Student: What surface of this bacterial dipeptidase does the minibinder cover?

Target: MKSPLANPFMPYDMNPLLKINGGWGARGERPMARWYCMYVTVTQSRAWLPDAAGGILWLGYGNPAMAAYVPLYAGITALPEEYRTDGRTTGFSRRAAWWAFNRVATLAAHRWGDMRKDVAAVRDPMQEKLLASQKEIDEEAAKLLKENPAAGRAFLTRKSAEACNEAVNAYWNLGDLLWTKYDEKW

Starting binder: HRRFSDAEIIQLLLDRLVKRYYEFKALKGKKKDVLVVTVSFFDDDDFDPIDSVTIVRTKDKDGKPKITIVSDGDASVLDASAEAIKKLLEQR

Here is the predicted structure of the unmutated complex.
Amino acid sequence: MKSPLANPFMPYDMNPLLKINGGWGARGERPMARWYCMYVTVTQSRAWLPDAAGGILWLGYGNPAMAAYVPLYAGITALPEEYRTDGRTTGFSRRAAWWAFNRVATLAAHRWGDMRKDVAAVRDPMQEKLLASQKEIDEEAAKLLKENPAAGRAFLTRKSAEACNEAVNAYWNLGDLLWTKYDEKW
Amino acid sequence: HRRFSDAEIIQLLLDRLVKRYYEFKALKGKKKDVLVVTVSFFDDDDFDPIDSVTIVRTKDKDGKPKITIVSDGDASVLDASAEAIKKLLEQR
Repeated sequence: MKSPLANPFMPYDMNPLLKINGGWGARGERPMARWYCMYVTVTQSRAWLPDAAGGILWLGYGNPAMAAYVPLYAGITALPEEYRTDGRTTGFSRRAAWWAFNRVATLAAHRWGDMRKDVAAVRDPMQEKLLASQKEIDEEAAKLLKENPAAGRAFLTRKSAEACNEAVNAYWNLGDLLWTKYDEKW
Repeated sequence: HRRFSDAEIIQLLLDRLVKRYYEFKALKGKKKDVLVVTVSFFDDDDFDPIDSVTIVRTKDKDGKPKITIVSDGDASVLDASAEAIKKLLEQR
């Protein structure tokens, strides 16, 4: 006989206790309201670069502790398909970038102490790689923008799309890994 | 109640970045050493952040960096993104 407690005693039943016991709202602490973030942005404005390359929007979906930040240059002319596909206001879809990140955050909430390490192991090297590649992309974009502005914007569009696709694919794989690794251990 | 799609949010954010970048350059003249970093948190499809912090890095005549923090919110926002912000501030 399968216990009906398989759903009621999952870690979600303890989340109200975390809120009551100081999980949110303490002065000077990072409140749980920031953990409900739909998205976080880190913008750069770099005066030494041409306008199209000088502005970058680093976009992270969902919980800031779990998110990866992807670079969207000011000069891009198109968004990658996964970032054009609405996910926040629709149901689950593997076509929407929102769900690649939000599914990981949802899974990690079940055993945050353990799963945050798995998330960091994927996210941190990738995030560092994206940050480290920025100088090379900036230099090539500046060269192309001087020679042919349309070519420079096309280059930035491709580089932003490549970074976005890498992060989205990494988080789809990460979510699948979390599902496999923690199966029956929620 | 009206909700923005994911693409609409991103486009509005990119438009804001471009507008602020242009305004920033116009106000500061042709200063080539200025970097502005803004961290912003959004809780729904509201276009105004629930918290944000802005950091301005300039360089003096000797090329030494000068950092000014302009914050509308709690400075603890910087702790959540400190390593990424540090990397961004180390740029030329």

Tutor: One binder strand pairs with the target's strand from Met38 to Ser45. The first helix lies over target Leu57, Leu59 and Ile76, and the second reaches Trp58 and Leu131. Every structure and effect here comes from computer prediction, with nothing measured in a lab. Replaced residues are the binder's; their partners are the target's.

Student: Take isoleucine 10 to tryptophan and alanine 80 to aspartate. Ile10 rests on Leu59, Leu79 and Tyr83; Ala80 has no steady partner.

Tutor: The modelled interaction gets weaker. Asp80 gains salt bridges to Arg30 and Arg34, but Trp10 leaves Leu59 and Tyr83, perhaps too bulky for that hollow.

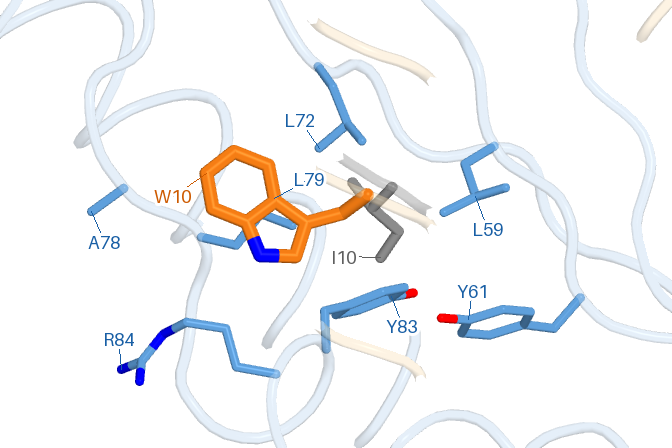
Isoleucine 10 to tryptophan near Leu59 and Tyr83, with the old side chain gray, the new orange and target residues blue. Dashes in these pictures mark polar contacts in a single prediction; a bond that most other predictions lack is treated as absent in the text.

Student: What about tyrosine 21 to lysine, lysine 32 to tryptophan, valine 36 to threonine and phenylalanine 42 to leucine? Tyr21 touches Ser45, Arg46, Asp51 and Gly54, Lys32 grazes Ala47, and the other two pair with the target strand.

Tutor: This mutant's modelled interaction is far weaker, and the binder shifts. Strand pairing survives, but Lys21 loses the packing on Ser45 and Gly54. A flat ring may fit better there, though four replacements blur the cause.

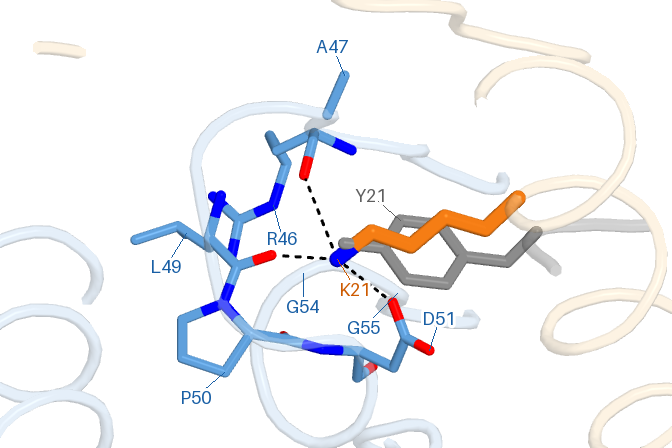
Tyrosine 21 to lysine near Asp51 and Gly54.

Student: And serine 5 to aspartate with leucine 17 to valine? Ser5 touches Asp86; Leu17 touches Thr43, Gly55, Ile56, Leu57 and Ala74.

Tutor: They weaken the modelled interaction. The shorter Val17 reaches only Thr43 and Gly55, and Asp5 puts negative charge beside Asp86. Either could be responsible.

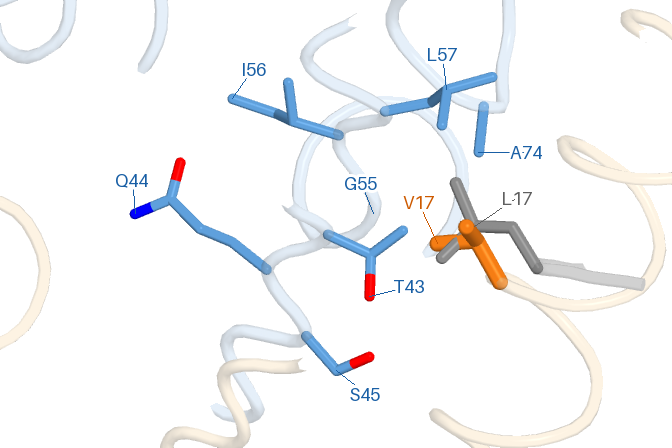
Leucine 17 to valine near Thr43 and Leu57.

Student: Consider leucine 13 to histidine, lysine 32 to leucine, valine 36 to threonine and glutamine 91 to alanine. Leu13 lies on Tyr39 and Thr41, and Gln91 hydrogen-bonds to Gln44, Arg46 and Gln134.

Tutor: The modelled interaction weakens. His13 hydrogen-bonds to Tyr39, but partly burying a polar ring may be costly. Ala91 loses its bonds, while positions 32 and 36 keep similar contacts.

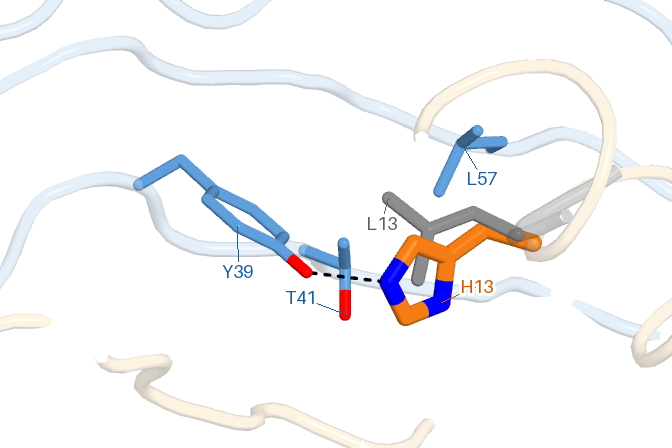
Leucine 13 to histidine near Tyr39 and Thr41.

Student: How about leucine 14 to methionine and phenylalanine 42 to arginine? Leu14 touches Leu57 and Ile76; Phe42 covers Tyr39 and Thr41.

Tutor: The modelled interaction holds steady. Met14 stays hydrophobic, trading Leu57 for Leu72. Arg42 keeps the backbone bonds to Met38 and Tyr39, which probably matter more than the ring.

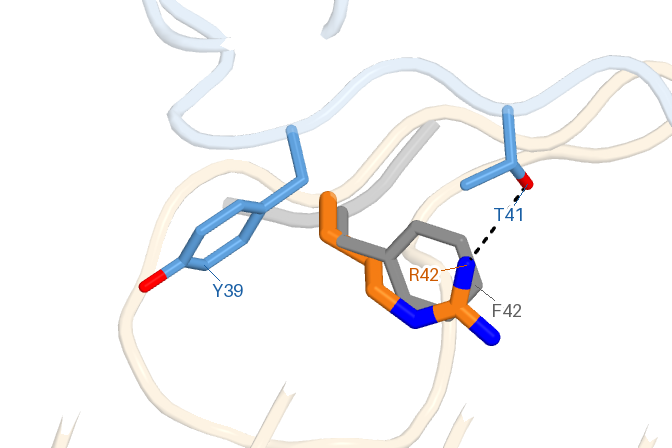
Phenylalanine 42 to arginine near Tyr39 and Thr41.

Student: Phenylalanine 4 to alanine and alanine 7 to tryptophan? Phe4's backbone bonds to Arg88, and Ala7 touches Arg84.

Tutor: There is little change in the modelled interaction. Ala4 keeps that bond, and Trp7 adds contact with Leu79 to no evident benefit.

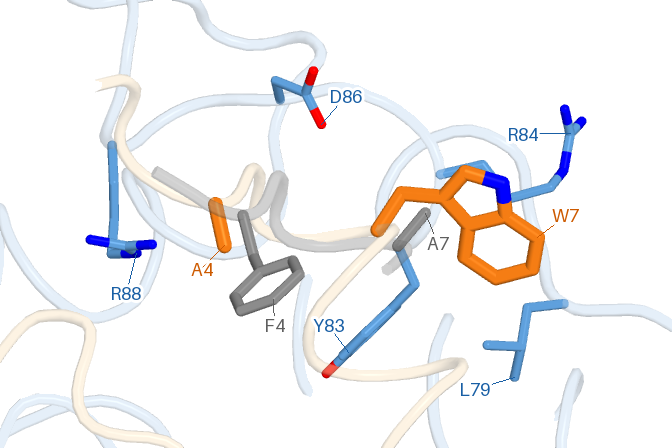
Phenylalanine 4 to alanine and alanine 7 to tryptophan near Leu79, Arg84 and Arg88.

Student: Take phenylalanine 4 to leucine, isoleucine 9 to leucine, valine 39 to isoleucine and serine 40 to threonine. They meet Arg88, Tyr39, Val42 and Thr41, respectively.

Tutor: The modelled interaction stays about level. All four contacts persist, as might be expected of similar side chains.

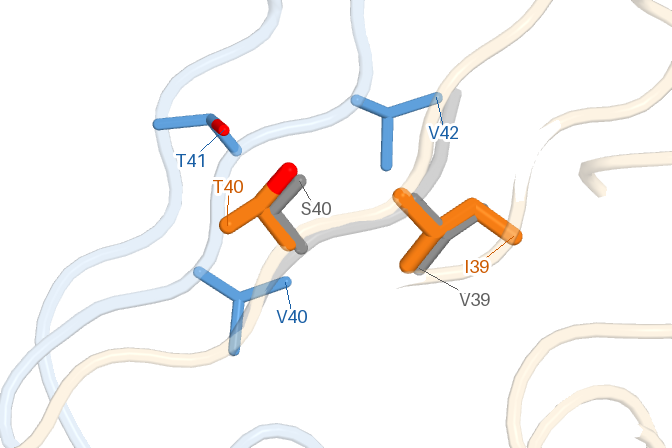
Valine 39 to isoleucine and serine 40 to threonine near Thr41 and Val42.

Student: What of serine 5 to tyrosine, beside Asp86, and valine 18 to leucine, against Ala74?

Tutor: A weaker modelled interaction results. Both larger residues only skim those partners, and binder Asp6 loses a bond to Arg88's backbone. These spots may suit compact side chains.

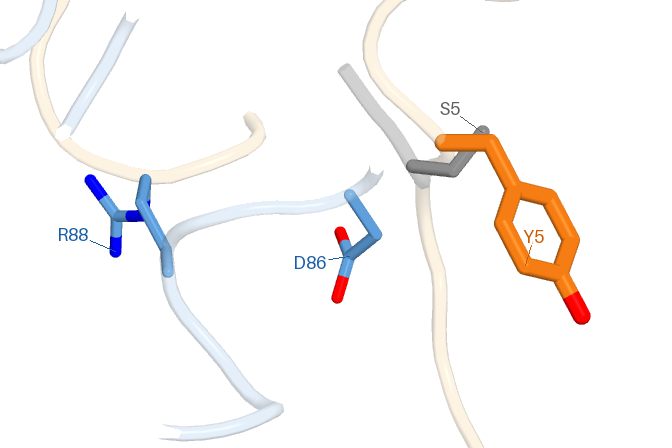
Serine 5 to tyrosine near Asp86 and Arg88.

Student: Consider serine 40 to asparagine, phenylalanine 42 to asparagine, serine 76 to glutamine and arginine 92 to lysine. The first two pair with the target strand, Ser76 lacks a steady partner, and Arg92 leans on Trp48.

Tutor: The modelled interaction is much the same. The asparagines keep the pairing and add bonds to Thr41 and Tyr39, while Gln76 and Lys92 only brush the target. Again, the backbone seems to do the work.

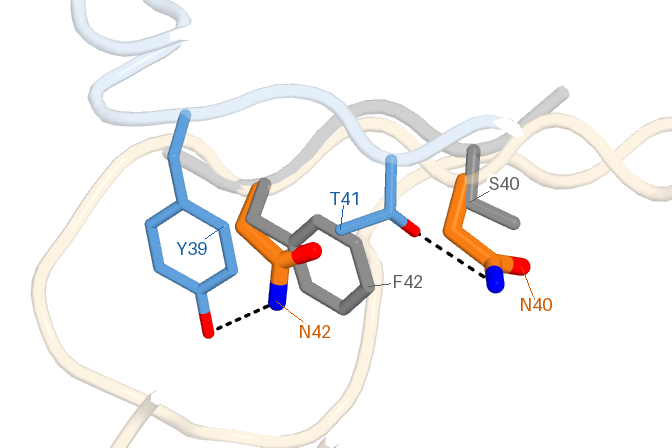
Serine 40 and phenylalanine 42 to asparagine near Tyr39 and Thr41.

Student: And arginine 3 to glycine with alanine 84 to phenylalanine? Arg3 touches Thr89 near Arg88; Ala84 makes no lasting contact.

Tutor: The modelled interaction gets stronger, and this mutant replaces the starting design as the running best. Phe84 nestles against Val42, Trp58, Tyr69, Gln127 and Leu131, plausibly filling a vacant, largely hydrophobic pocket. Gly3 removes a positive charge near Arg88, which may also help.

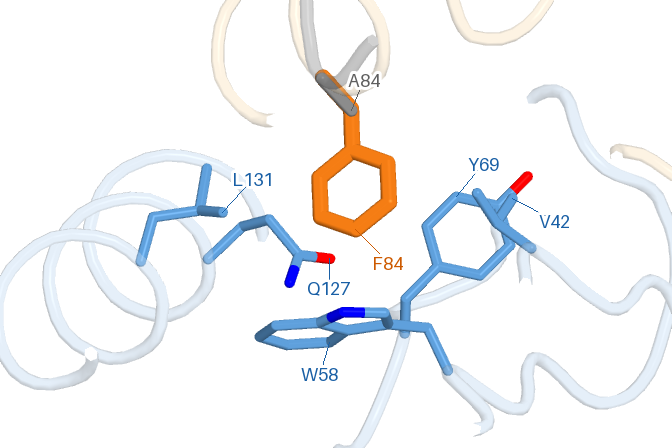
Alanine 84 to phenylalanine near Val42, Trp58, Tyr69 and Leu131.

Student: On that background, glutamine 91 to serine and arginine 92 to lysine? Both touch Trp48, and Gln91 bonds to Gln44, Arg46 and Gln134.

Tutor: The modelled interaction hardly moves. Those contacts mostly fade, so the tail seems dispensable, and Ala91 probably wasn't the main cause of the earlier weakening.

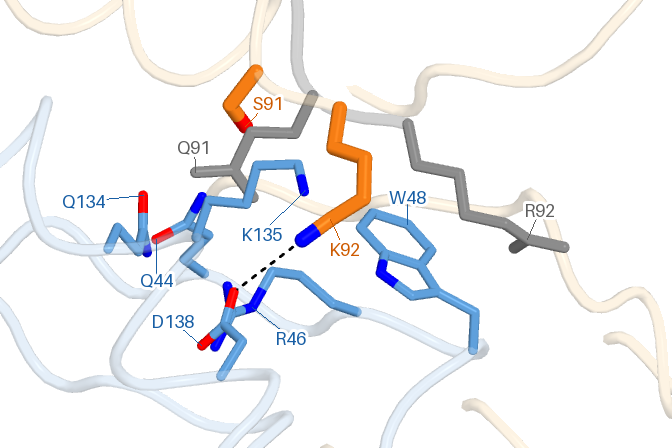
Glutamine 91 to serine and arginine 92 to lysine near Gln44, Trp48 and Gln134.

Student: Take lysine 25 to serine, phenylalanine 41 to leucine, aspartate 44 to glutamate and serine 76 to alanine. Lys25 salt-bridges Asp51, Phe41 touches Arg34, Cys37, Val40 and Pro64, Asp44 grazes Met38, and Ser76 now bonds to Arg34.

Tutor: The modelled interaction is essentially unchanged. Ser25 hydrogen-bonds to Asp51, and Leu41 keeps all but Arg34, which apparently suffices. Glu44 and Ala76 make only glancing contact.

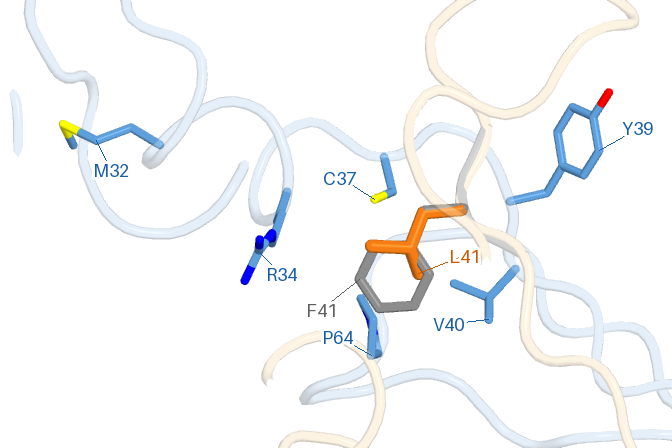
Phenylalanine 41 to leucine near Cys37, Val40 and Pro64.

Student: What about leucine 17 to glutamine, aspartate 33 to phenylalanine, leucine 35 to phenylalanine and threonine 38 to isoleucine? Leu17 sits by Ile56 and Leu57, Asp33 and Leu35 by Trp48, and Thr38 pairs with Thr43.

Tutor: Here the modelled interaction gets weaker. Phe33 skims Ala47, and Phe35 and Ile38 keep the old contacts. Gln17 bonds to Gln44's backbone but loses Ala74, and binder Tyr21 loses its bonds to Arg46 and Leu49. With the valine mutant, this suggests position 17 prefers leucine's reach and nonpolar surface.

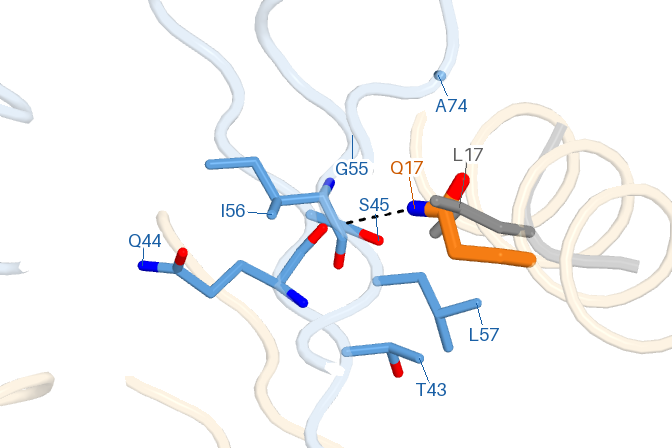
Leucine 17 to glutamine near Gln44, Leu57 and Ala74.

Student: How about aspartate 6 to glutamate, tyrosine 21 to histidine, valine 34 to alanine and aspartate 43 to glutamate? Asp6 salt-bridges Arg88, Tyr21 bonds to the Arg46 and Leu49 backbones, Val34 pairs with Ala47, and Asp43 grazes Met38.

Tutor: They strengthen the modelled interaction, giving a new running best. The longer Glu6 loses the salt bridge but reaches Tyr61 and Trp98. His21 keeps a ring against Gly54 and hydrogen-bonds to Ser45 and Asp51. Ala34 and Glu43 change little, so the first two are likelier contributors, though neither is tested alone.

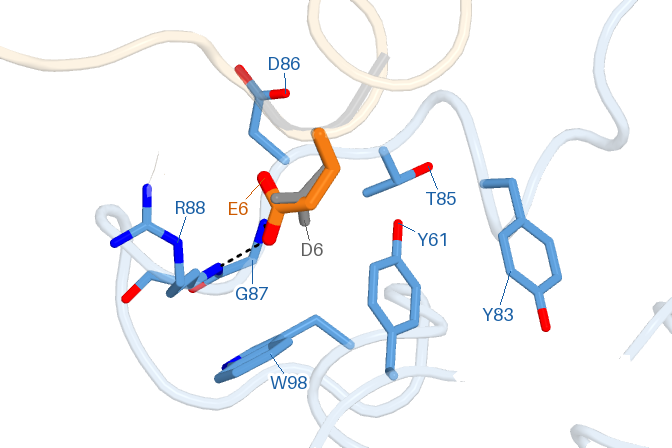
Aspartate 6 to glutamate near Tyr61, Arg88 and Trp98.

Student: Consider phenylalanine 41 to leucine, phenylalanine 42 to tryptophan, aspartate 74 to histidine and leucine 88 to glutamine. The phenylalanines line the target strand, Asp74 salt-bridges Arg34, and Leu88 touches Gln44, Trp58 and Leu131.

Tutor: The modelled interaction comes out weaker. His74 loses the salt bridge, and Gln88 gives up Trp58 while bonding to Gln44 and Gln134. I suspect those losses, since Leu41 was tolerated earlier and Trp42 keeps its contacts.

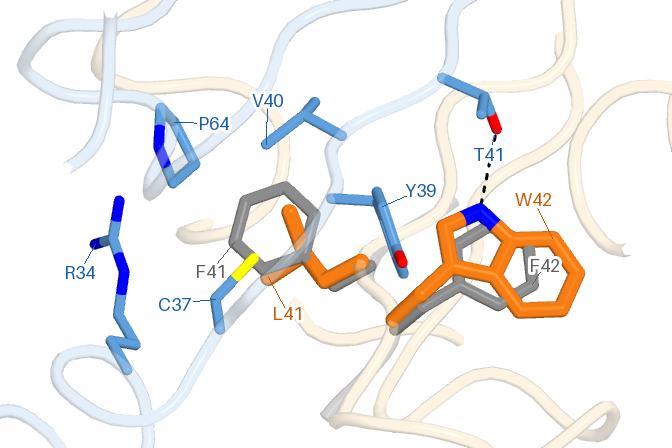
Phenylalanine 41 to leucine and phenylalanine 42 to tryptophan near Tyr39, Val40 and Thr41.

Student: And arginine 2 to histidine with leucine 35 to valine? Arg2 has no steady partner; Leu35 touches Gln44, Arg46 and Trp48.

Tutor: No real difference appears in the modelled interaction. His2 stays free and Val35 keeps only Trp48, so the other contacts seem minor.

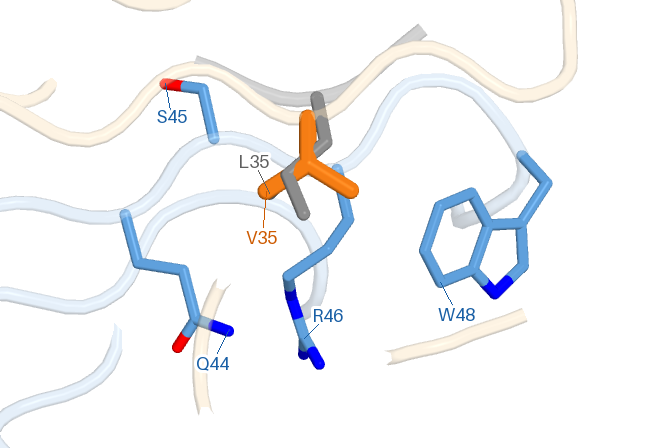
Leucine 35 to valine near Arg46 and Trp48.

Student: Which design is best overall?

Tutor: The one carrying Gly3, Glu6, His21, Ala34, Glu43 and Phe84. Its interface is confidently predicted, and its modelled interaction is stronger than at the start.

Final binder: HRGFSEAEIIQLLLDRLVKRHYEFKALKGKKKDALVVTVSFFEDDDFDPIDSVTIVRTKDKDGKPKITIVSDGDASVLDASAEFIKKLLEQR

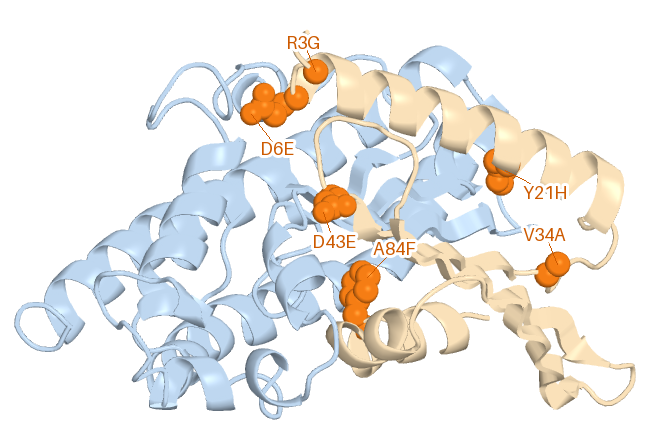
The final complex, with the target pale blue, the binder pale orange and changed side chains as orange spheres.

Student: So what does this target want?

Tutor: Judging from combined replacements, the predictions favor a binder strand paired through positions 34 to 42, with latitude in the side chains at 40 and 42. They favor aliphatic residues at binder positions 10, 13, 14, 17 and 88, and phenylalanine at 84 against target Trp58 and Tyr69. Glutamate suits position 6, a hydrogen-bonding ring suits 21, and an acid at 74 complements target Arg34. They disfavor extra bulk at 10 or 18, polar residues at 13, 17 or 88, a shorter side chain at 17, lysine at 21, and a large or acidic residue at 5.